# Designing a nanobody against a predicted transcriptional regulator, swap by swap

The target is a predicted transcriptional regulator from Actinomycetes, and the sequence used here may be only one domain of it. The binder is a nanobody, a single antibody domain that usually grips its target with three loops, CDR1, CDR2 and CDR3. Residues in both chains are numbered sequentially along the sequences shown.

Target sequence: MPNTASGLGDLEQAIMNHLWDTPAPQADGFTVRDVHETLGADRDIAYTTVMTVMDRLSRKEFLTRTKQGRAYVYRAATSREDFVARLMRETLGDLRPTDRRAAVLAFVDDAGADDVAALREALDRLESPTR

Starting nanobody: QVQLVESGGGLVQPGGRLRLSCAASGFSFKFASFQWYRQSPGTERELVAAIGVRGGITDYGDSVKGRFTISRDNAKTTVYLEMNSLKPEDTATYYCSADRTFGSYWGRGTQVTVSS

Predicted complex (target, then binder):
């Protein structure tokens, strides 16, 4: 499986991008058919493969699903930003505390000015008594 | 080091029950979804049960629905499969799998044999 910035496989990432970037065709979200008609035909992928991947994304809680009749309707459970934040927490959570501290320091050492400003803003909000 | 260690398999009579455990270590348990798969010789591995990262979503294969229950205990970093009303066709090697943002991990499996 190719390495991606999100850590998801190609089809998983395509589905998440689609659901983040596209207005839902159903009131409650997307069916497997909606996604397959957009992504599966262009990628020569079976309907059942799309369904399996969407169910896996739901179990990871990147999608929510609601049963309507005999089919599920899916929505993105997180924003793109919250998804990336979960990836960061998962990666750091895998490390021993000393390695985690070192990784955070290394990240800050290479951070650009915009990222440093964002980190300062975030820390100020946590430490501020008037949040 | 990632480890998934299955236990609790064995020989049981038809209609019996077993409880499988999957002890997980070396990764953040709370961010993973888990699955039980099974495989008999000469067949493809099939999904038996799956549980989402917070435990609210469960999925079961049609042949086991109503008989098997998957659960997870985050404090013990362990996933369970409660198997009731066992049938000879449930005989297989059962594998625990963890599905993470950064890939999947698999245990070595535990044998379940249902025979009179």
């Amino acid at each position: 499986m190719p390495n991606t910035a999100s850590g998801l496989g190609d089809l998983e990432q395509a589905i998440m991008n689609h659901l983040w970037d596209t207005p839902a065709p159903q009131a409650d979200g997307f069916t497997v058919r909606d996604v397959h008609e957009t992504l599966g035909a262009d990628r020569d992928i079976a309907y059942t493969t799309v369904m399996t991947v969407m169910d896996r994304l739901s179990r990871k809680e990147f999608l929510t699903r609601t049963k309507q009749g005999r089919a599920y309707v899916y929505r993105a459970a997180t924003s793109r930003e919250d998804f990336v934040a979960r990836l960061m927490r998962e990666t750091l959570g895998d490390l021993r505390p000393t390695d985690r501290r070192a990784a955070v320091l290394a990240f800050v050492d290479d951070a650009g000015a915009d990222d440093v400003a964002a980190l300062r803003e975030a820390l100020d909000r946590l430490e501020s008594p008037t949040r | 080091q990632v480890q998934l260690v299955e236990s609790g398999g064995g020989l049981v009579q038809p209609g019996g029950r077993l409880r499988l455990s999957c002890a997980a270590s070396g990764f953040s348990f709370k961010f993973a979804s888990f699955q039980w798969y099974r495989q008999s010789p000469g067949t493809e591995r099939e999904l038996v049960a799956a549980i989402g990262v917070r435990g609210g979503i469960t999925d079961y294969g049609d042949s086991v629905k109503g008989r098997f229950t998957i659960s997870r205990d985050n404090a013990k970093t362990t996933v369970y499969l409660e198997m009731n009303s066992l049938k000879p066709e449930d005989t297989a090697t059962y594998y625990c799998s963890a599905d993470r943002t950064f890939g999947s991990y698999w245990g070595r499996g535990t044998q379940v044999t249902v025979s009179s």

Everything below is computed, not measured: a model predicted each structure, and each effect comes from comparing how the model scored the interfaces.

The site on the target is mostly helical and crowded with charge. The target's R56, R59, K60, R65 and R89 are basic, while its E61, E90 and D94 are acidic. A greasy patch, F83 and L87, sits among them.

In the starting model, the binder answered much of that charge. In CDR3, D99 formed a salt bridge with the target's R56, and R100 formed salt bridges with E90 and D94. In CDR2, R54 paired with E61, and D59 with R59 and R65. Smaller residues filled in: S33 in CDR1 and A50 in CDR2 both lay against R59, and S28 in CDR1 hydrogen-bonded to D94. T101 in CDR3 reached F83 and L87.

## K30→S/I57→R/D99→E

This mutant changed one residue in each CDR. It was computed to be strongly unfavorable, so the starting design remained the running best. K30 had made no lasting contact with the target, I57 had rested on the target's R59, and D99 had held R56 and covered K60. With all three swaps, the model found no placement it trusted. D99→E keeps the negative charge, so charge alone does not explain the result, and the three effects cannot be separated.

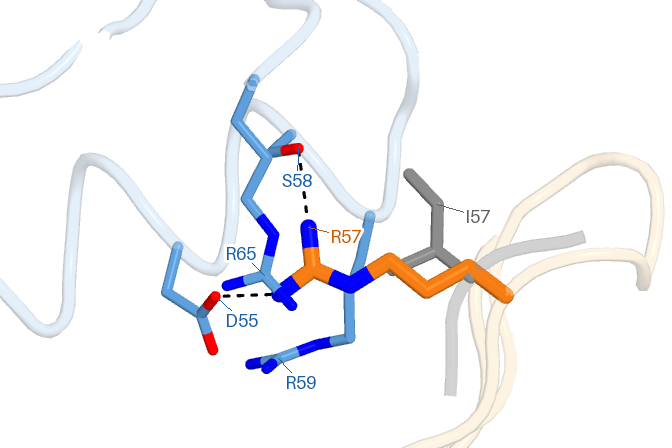
I57→R in CDR2 near the target's D55, S58, R59 and R65, with the old side chain gray, the new one orange and the target's residues blue. In every panel, a dashed line is a polar contact in that particular model; a bond that most other predictions lack is treated as absent in the text.

## G52→T/G103→K

Here two glycines gained side chains, one in CDR2 and one in CDR3. The mutant ranked higher than the starting design, and both swaps were carried forward. G52 had only grazed the target's R59. T52 rested against R59 and E61 and hydrogen-bonded to E61, while K103 made only slight contact with S6. Some contacts were lost: I57 left R59, and D59 gave up its salt bridge with R59 but kept the one with R65. The new polar contact from T52 probably helped, though the swaps were not tested apart.

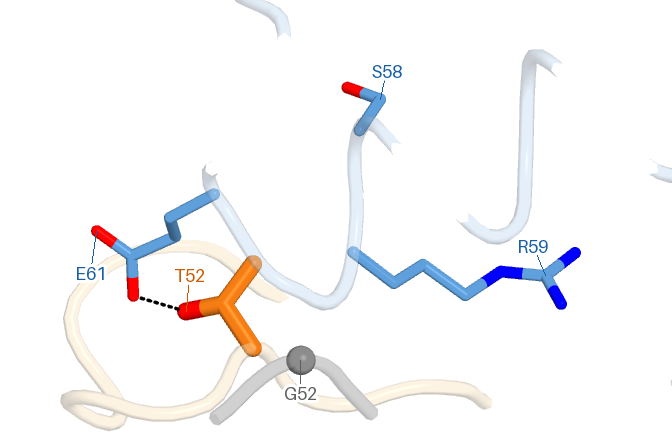
G52→T in CDR2, with the target's S58, R59 and E61.

## F31→Y

This mutant added a hydroxyl group to an aromatic ring in CDR1. Predicted affinity was about the same, and the running best was kept. F31 had lain against the target's R86, R89 and E90, and Y31 stayed on R89 and E90 but lost R86. The likely reason for so small an effect is that tyrosine keeps the aromatic ring.

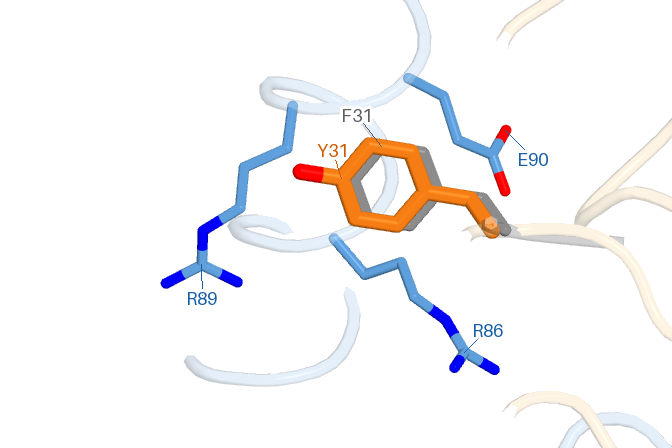
F31→Y in CDR1, beside the target's R86, R89 and E90.

## S28→P/S104→T

One swap fell in CDR1 and the other in CDR3. By the model, this mutant was much less likely to bind, and it was set aside. S28 had been well connected, with hydrogen bonds to the target's D94 and to the backbone of E90, G93 and D94. P28 kept no lasting contact, and neighboring F31 drew away from R89 and E90. T104 traded a backbone hydrogen bond with S6 for one to R56, and K103 gained a salt bridge with D94. Proline's lack of a polar side chain may account for part of the loss, but the pair was tested only together.

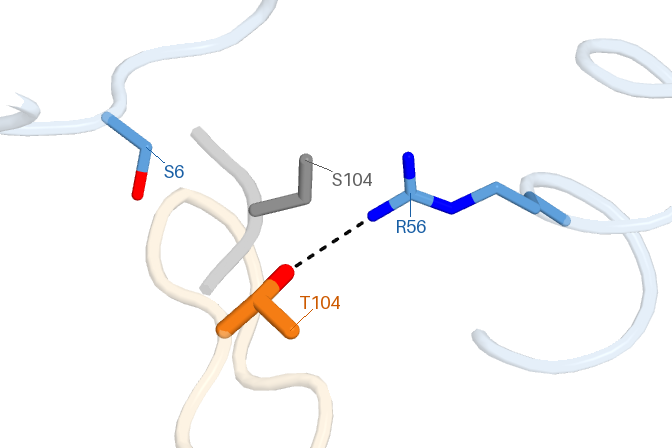
S104→T in CDR3, with the target's S6 and R56.

## F31→D/D99→N/S104→N

This mutant put an acid in CDR1 and two asparagines in CDR3. It was expected to be a far weaker binder, and the running best stood. F31 had covered the target's R86, R89 and E90, D99 had paired with R56, and S104 had shared a backbone hydrogen bond with S6. The model could not place the mutant with confidence. D99→N removes the charge that had faced R56, a plausible contributor, but no swap can be blamed alone.

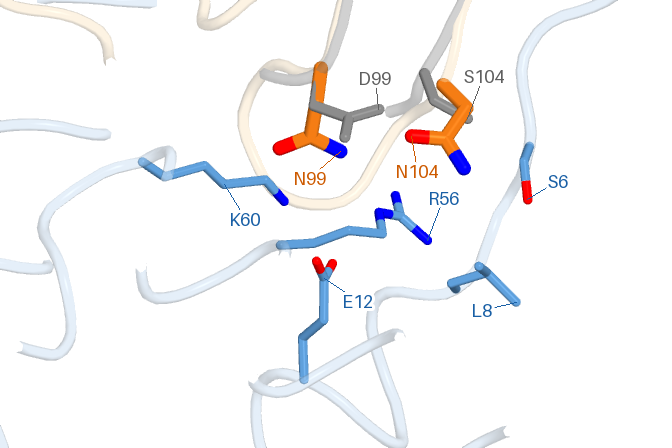
S104→N and D99→N in CDR3, laid onto the earlier design's pose, with the target's S6, L8, E12, R56 and K60.

## R54→Y/D59→V

Both swaps replaced charged CDR2 residues with uncharged ones. The mutant ranked lower than the running best and was not kept. Y54 still leaned on the target's E61 and kept the backbone hydrogen bond there, but the salt bridge was gone. V59 merely brushed R65, where D59 had made a salt bridge, and A50 lost its contact with R59. Losing two opposite-charge pairs at once is a reasonable explanation, though it does not show which one mattered.

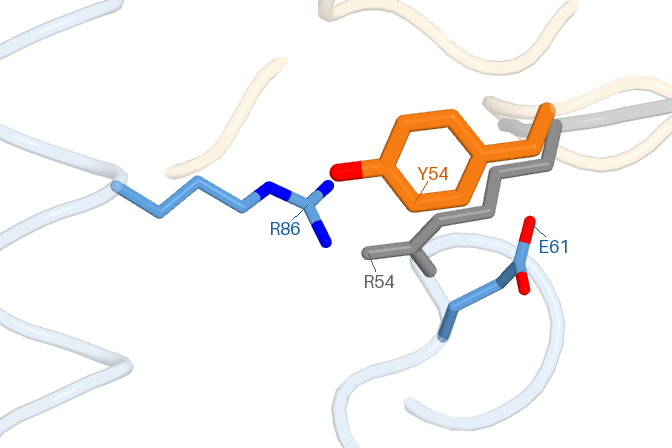
R54→Y in CDR2, near the target's E61 and R86.

## S33→L

This mutant swapped a small polar residue in CDR1 for a larger greasy one. It was computed to be strongly unfavorable, and the running best did not change. S33 had sat snugly against the target's R59. With L33, the model lost its confident placement of the nanobody. Since this was the only swap, the effect belongs to it, and the extra bulk may be what the site could not accommodate.

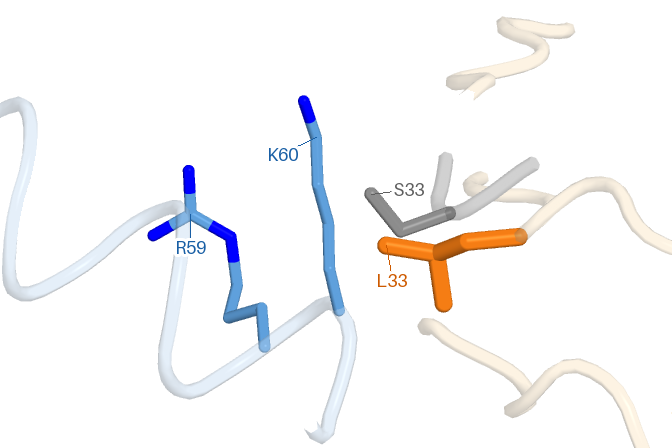
S33→L in CDR1, with the target's R59 and K60.

## R54→S

Here a long, charged CDR2 side chain became a short polar one. The mutant ranked higher, by the model, and became the running best. R54 had formed a salt bridge with the target's E61. S54 replaced it with a side-chain hydrogen bond to the same residue and kept the backbone hydrogen bond, while V53 lost its own backbone hydrogen bond to E61. On paper, that is a loss of contacts, so they do not explain the gain.

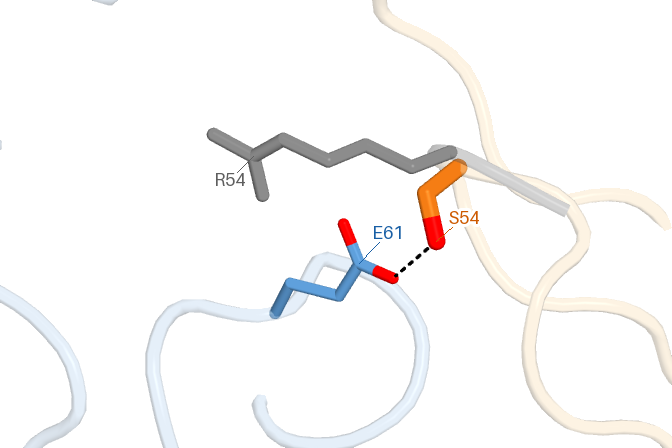
R54→S in CDR2, facing the target's E61.

## A50→E/D59→W/F102→I

Two of these swaps were in CDR2 and one was in CDR3. Predicted affinity was far lower, and the mutant was dropped. A50 had rested on the target's R59, D59 had paired with R65, and F102 had filled a space beside G9, F83 and L87. None of these contacts could be read reliably in the mutant, because its pose was uncertain. D59→W gives up a charge that suited R65, which may have hurt, but the other two swaps are equally open to suspicion.

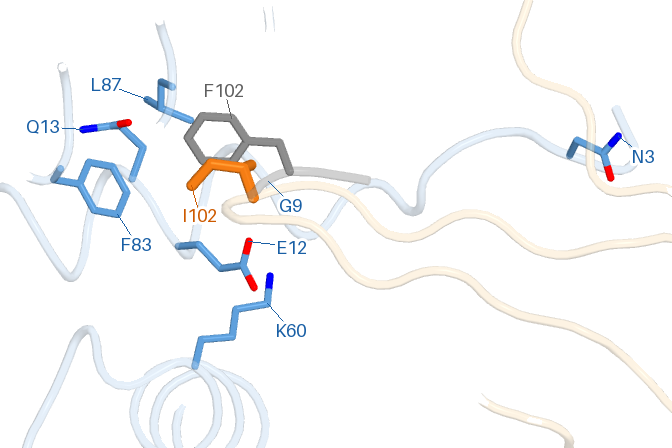
F102→I in CDR3, with the target's N3, G9, E12, Q13, K60, F83 and L87.

## V53→E/S54→R/T101→Q

This mutant placed two charged residues side by side in CDR2 and a longer polar one in CDR3. By the model, it was much less likely to bind, so the running best was retained. V53 had covered the target's K60 and shared a backbone hydrogen bond with R59, and S54 had bonded to E61. T101 had been busier, touching F62, F83 and L87 and hydrogen-bonding to E90 and K60. No dependable pose emerged. Glutamine is bulkier than threonine and may fit poorly there, but the swaps were not separated.

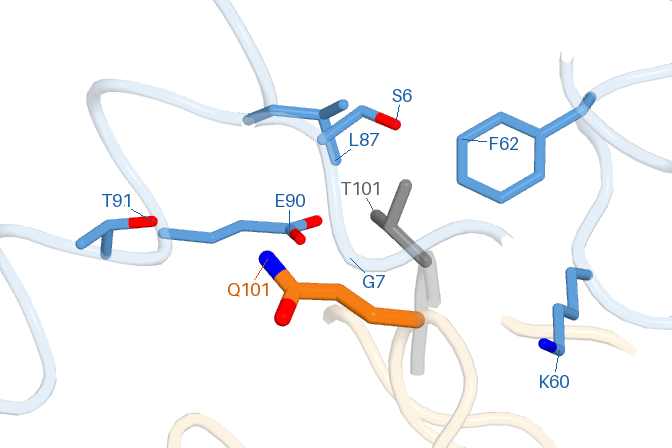
T101→Q in CDR3, among the target's S6, G7, K60, F62, L87, E90 and T91.

## S33→E

This mutant put a negative charge in CDR1, right where the binder met the target's basic R59. It was nevertheless expected to be a far weaker binder, and it was rejected. An acid might seem a natural partner for arginine, yet the model found no pose it could stand behind. Like leucine, glutamate is much larger than serine, so size is an explanation that fits both mutants at this position.

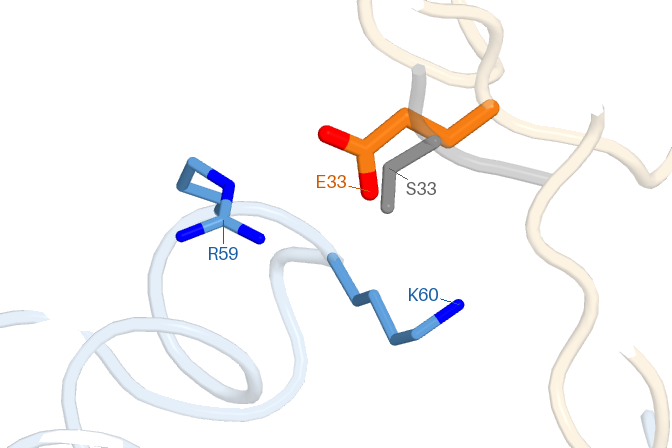
S33→E in CDR1, with the target's R59 and K60.

## S28→V/F31→Y/A50→S

These were three modest swaps, two in CDR1 and one in CDR2. Together they were computed to be neutral, and the running best carried on unchanged. V28 lost the side-chain hydrogen bonds of S28 but kept the backbone one to the target's D94 and rested on G93. Y31 still covered R86, R89 and E90, though the backbone hydrogen bond to R86 was gone. S50 lay against R59 just as A50 had. The similar sizes and shapes of the old and new residues may explain why so little changed.

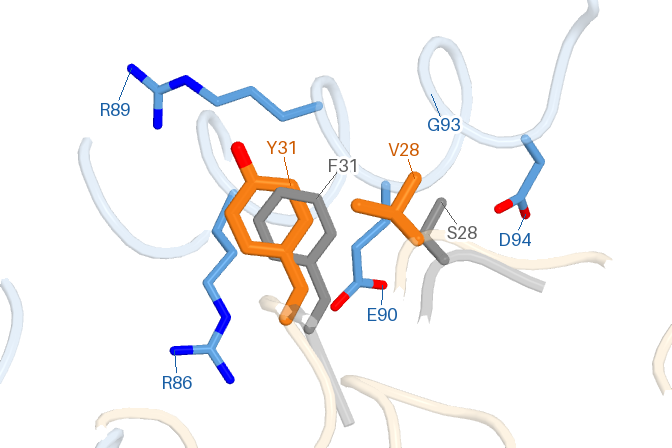
F31→Y and S28→V in CDR1, with the target's R86, R89, E90, G93 and D94.

## F31→Y/G56→L/I57→R

This mutant brought back the tyrosine in CDR1, now with two larger residues in CDR2. It ranked higher than the running best and took its place. Y31 kept its backbone hydrogen bond to the target's R86 and its contacts with R89 and E90. L56 touched nothing steadily, as G56 had before it. R57 gained a hydrogen bond to S58, although it sat near R65, which carries the same charge. S28 also settled on G93, and V53 on R86. The new hydrogen bond from R57 may have helped, but the gain belongs to the set of three.

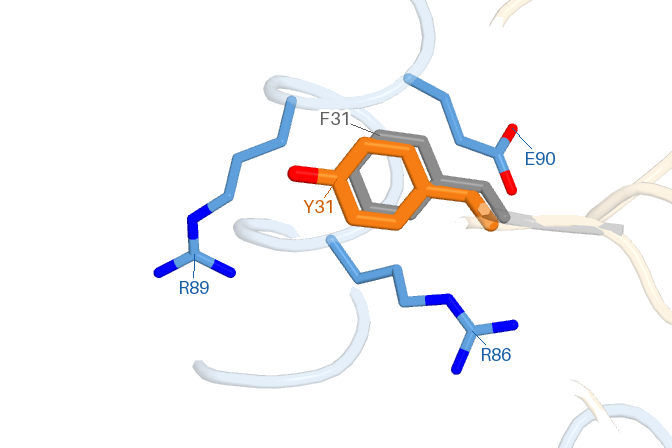
F31→Y in CDR1, with the target's R86, R89 and E90.

## R57→Y/D99→K

One swap removed a positive charge from CDR2, and the other added one to CDR3. The mutant was computed to be strongly unfavorable, and the running best held. R57 had hydrogen-bonded to the target's S58, while D99 had paired with R56 and covered K60. The model gave no trustworthy pose for the mutant. Lysine at position 99 would bring a positive charge to two basic residues, so repulsion is a likely factor, though R57→Y may also have contributed.

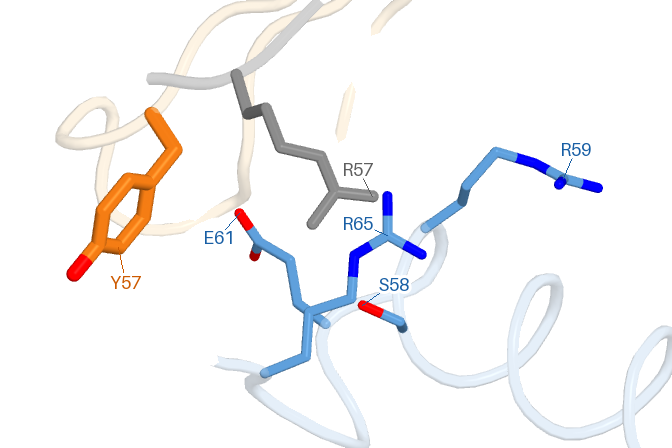
R57→Y in CDR2, near the target's S58, R59, E61 and R65.

## T52→W/S54→K

Both of these CDR2 swaps introduced larger side chains. The mutant ranked lower, by the model, and was not adopted. W52 spread over the target's S58, R59 and E61 and bonded to the backbone of S58, but it lost the hydrogen bond to E61. K54 kept its backbone hydrogen bond to E61 and leaned on that residue, while losing the side-chain one. R57 also let go of S58. The loss of polar contacts may outweigh the added surface, but which swap did more is unknown.

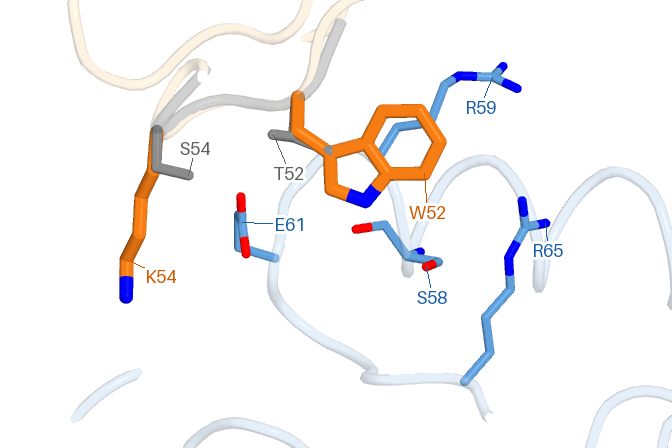
T52→W and S54→K in CDR2, with the target's S58, R59, E61 and R65.

## S54→R/D59→Y

This mutant returned arginine to position 54 and put an aromatic residue at 59. Predicted affinity was far lower, and the swaps were discarded. R54 regained its salt bridge with the target's E61, but Y59 made no lasting contact where D59 had paired with R65. S28 came away from G93, and R57 lost its hydrogen bond to S58. The missing negative charge opposite R65 is a likely part of the cause, though the two swaps were made together.

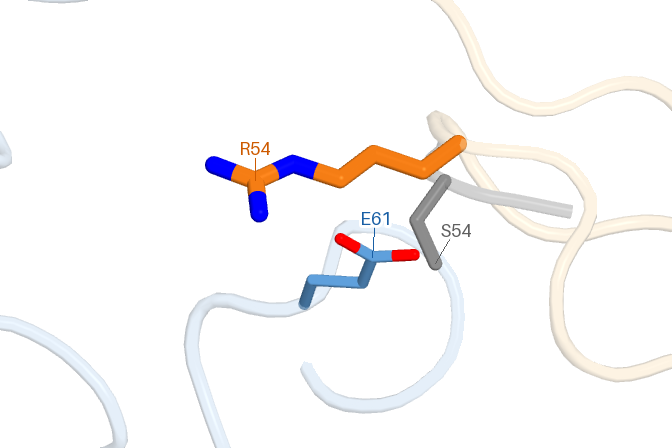
S54→R in CDR2, facing the target's E61.

## S54→D

This single swap gave position 54 in CDR2 a negative charge. The mutant was expected to be a far weaker binder, and the running best stayed in place. S54 had made two hydrogen bonds to the target's E61, one through its side chain and one through its backbone. With D54, the model had no confident placement to offer. Aspartate and E61 are both negative, so repulsion is the likely reason.

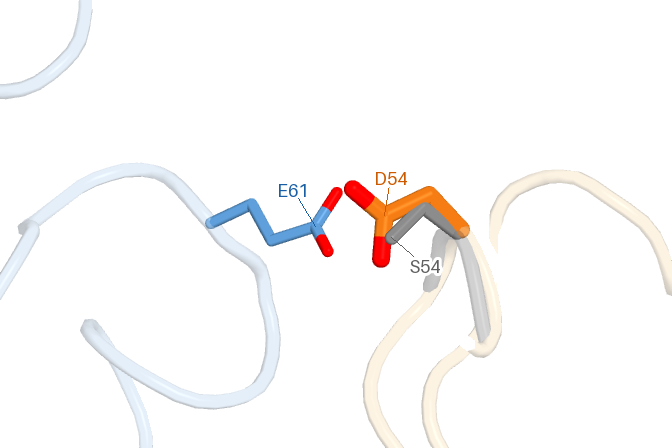
S54→D in CDR2, laid onto the earlier design's pose, with the target's E61.

## D99→V/F102→V

Here two CDR3 residues, one acidic and one aromatic, both became valine. By the model, the mutant was much less likely to bind, and it was turned down. D99 had paired with the target's R56 and covered K60, and F102 had nestled against G9, F83 and L87. The mutant's pose was too uncertain to show what replaced those contacts. Valine offers neither a charge for R56 nor an aromatic ring for the greasy patch, and either loss could have contributed.

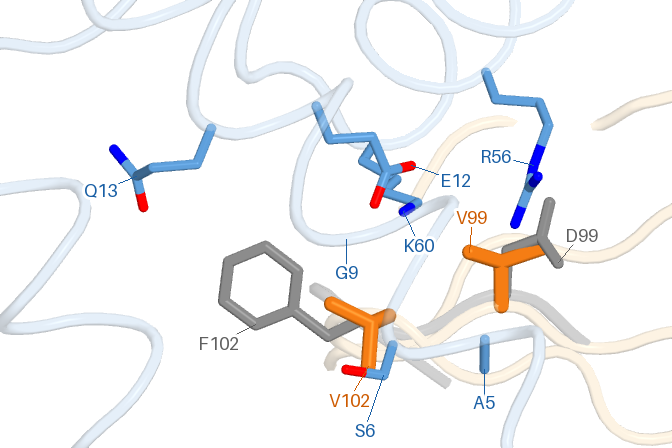
F102→V and D99→V in CDR3, laid onto the earlier design's pose, with the target's A5, S6, G9, E12, Q13, R56 and K60.

## The best design overall

The overall best was the F31→Y/G56→L/I57→R mutant, which also carried G52→T, G103→K and R54→S from earlier. It was computed to be a far stronger binder than the starting design, with a confidently predicted interface.

Final nanobody: QVQLVESGGGLVQPGGRLRLSCAASGFSFKYASFQWYRQSPGTERELVAAITVSGLRTDYGDSVKGRFTISRDNAKTTVYLEMNSLKPEDTATYYCSADRTFKSYWGRGTQVTVSS

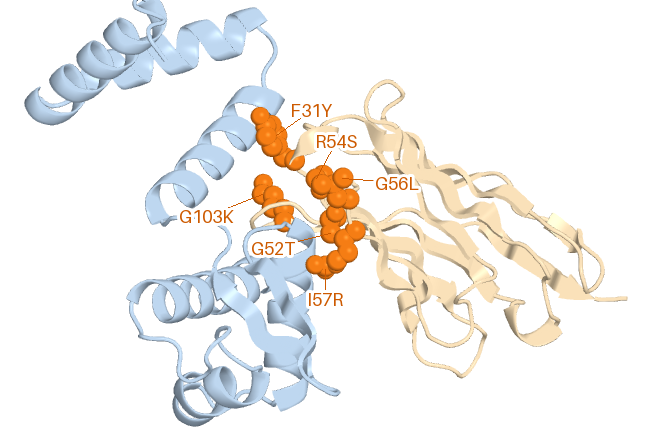
The whole final complex, with the target in pale blue, the binder in pale orange and the side chains that differ from the start as orange spheres.

## What this target wants from a binder

The clearest lessons come from single swaps. Position 33, against the target's R59, is predicted to need a small residue: serine worked, while leucine and glutamate both failed badly. Position 54, facing E61, favors a short, neutral, polar side chain. Serine beat arginine there, and aspartate was far worse. Tyrosine, lysine and a return to arginine also ranked lower, but always alongside other swaps.

Position 31 favors an aromatic residue. Phenylalanine and tyrosine scored about the same when compared directly, while aspartate appeared only in a failed triple.

Other lessons are less certain because the swaps came in groups. Keeping an acid at 59, opposite R65, is the safer choice, since valine, tryptophan and tyrosine all appeared in mutants that ranked lower. Aspartate itself looks best at 99, near R56 and K60: glutamate, asparagine, lysine and valine were all in mutants that did far worse. Phenylalanine at 102 suits the greasy patch around F83 and L87, and the mutants with isoleucine or valine there fell far behind. Threonine at 101 bridges that patch and E90, and its one replacement, glutamine, was in a failed triple.

At 52, threonine came in with a gain, and tryptophan with a loss. At 28, serine or valine seems acceptable, while proline is a risk. At 50, alanine and serine both fit against R59, but glutamate is suspect. Arginine at 57 helped only as part of a set, and it also appeared in the first failed mutant, so its value depends on its company or remains unproven.

Overall, the predictions favor small residues against R59, acids opposite R56 and R65, a short polar residue at E61, and aromatic residues at 31 and 102. They advise against bulk at 33 and negative charge beside E61.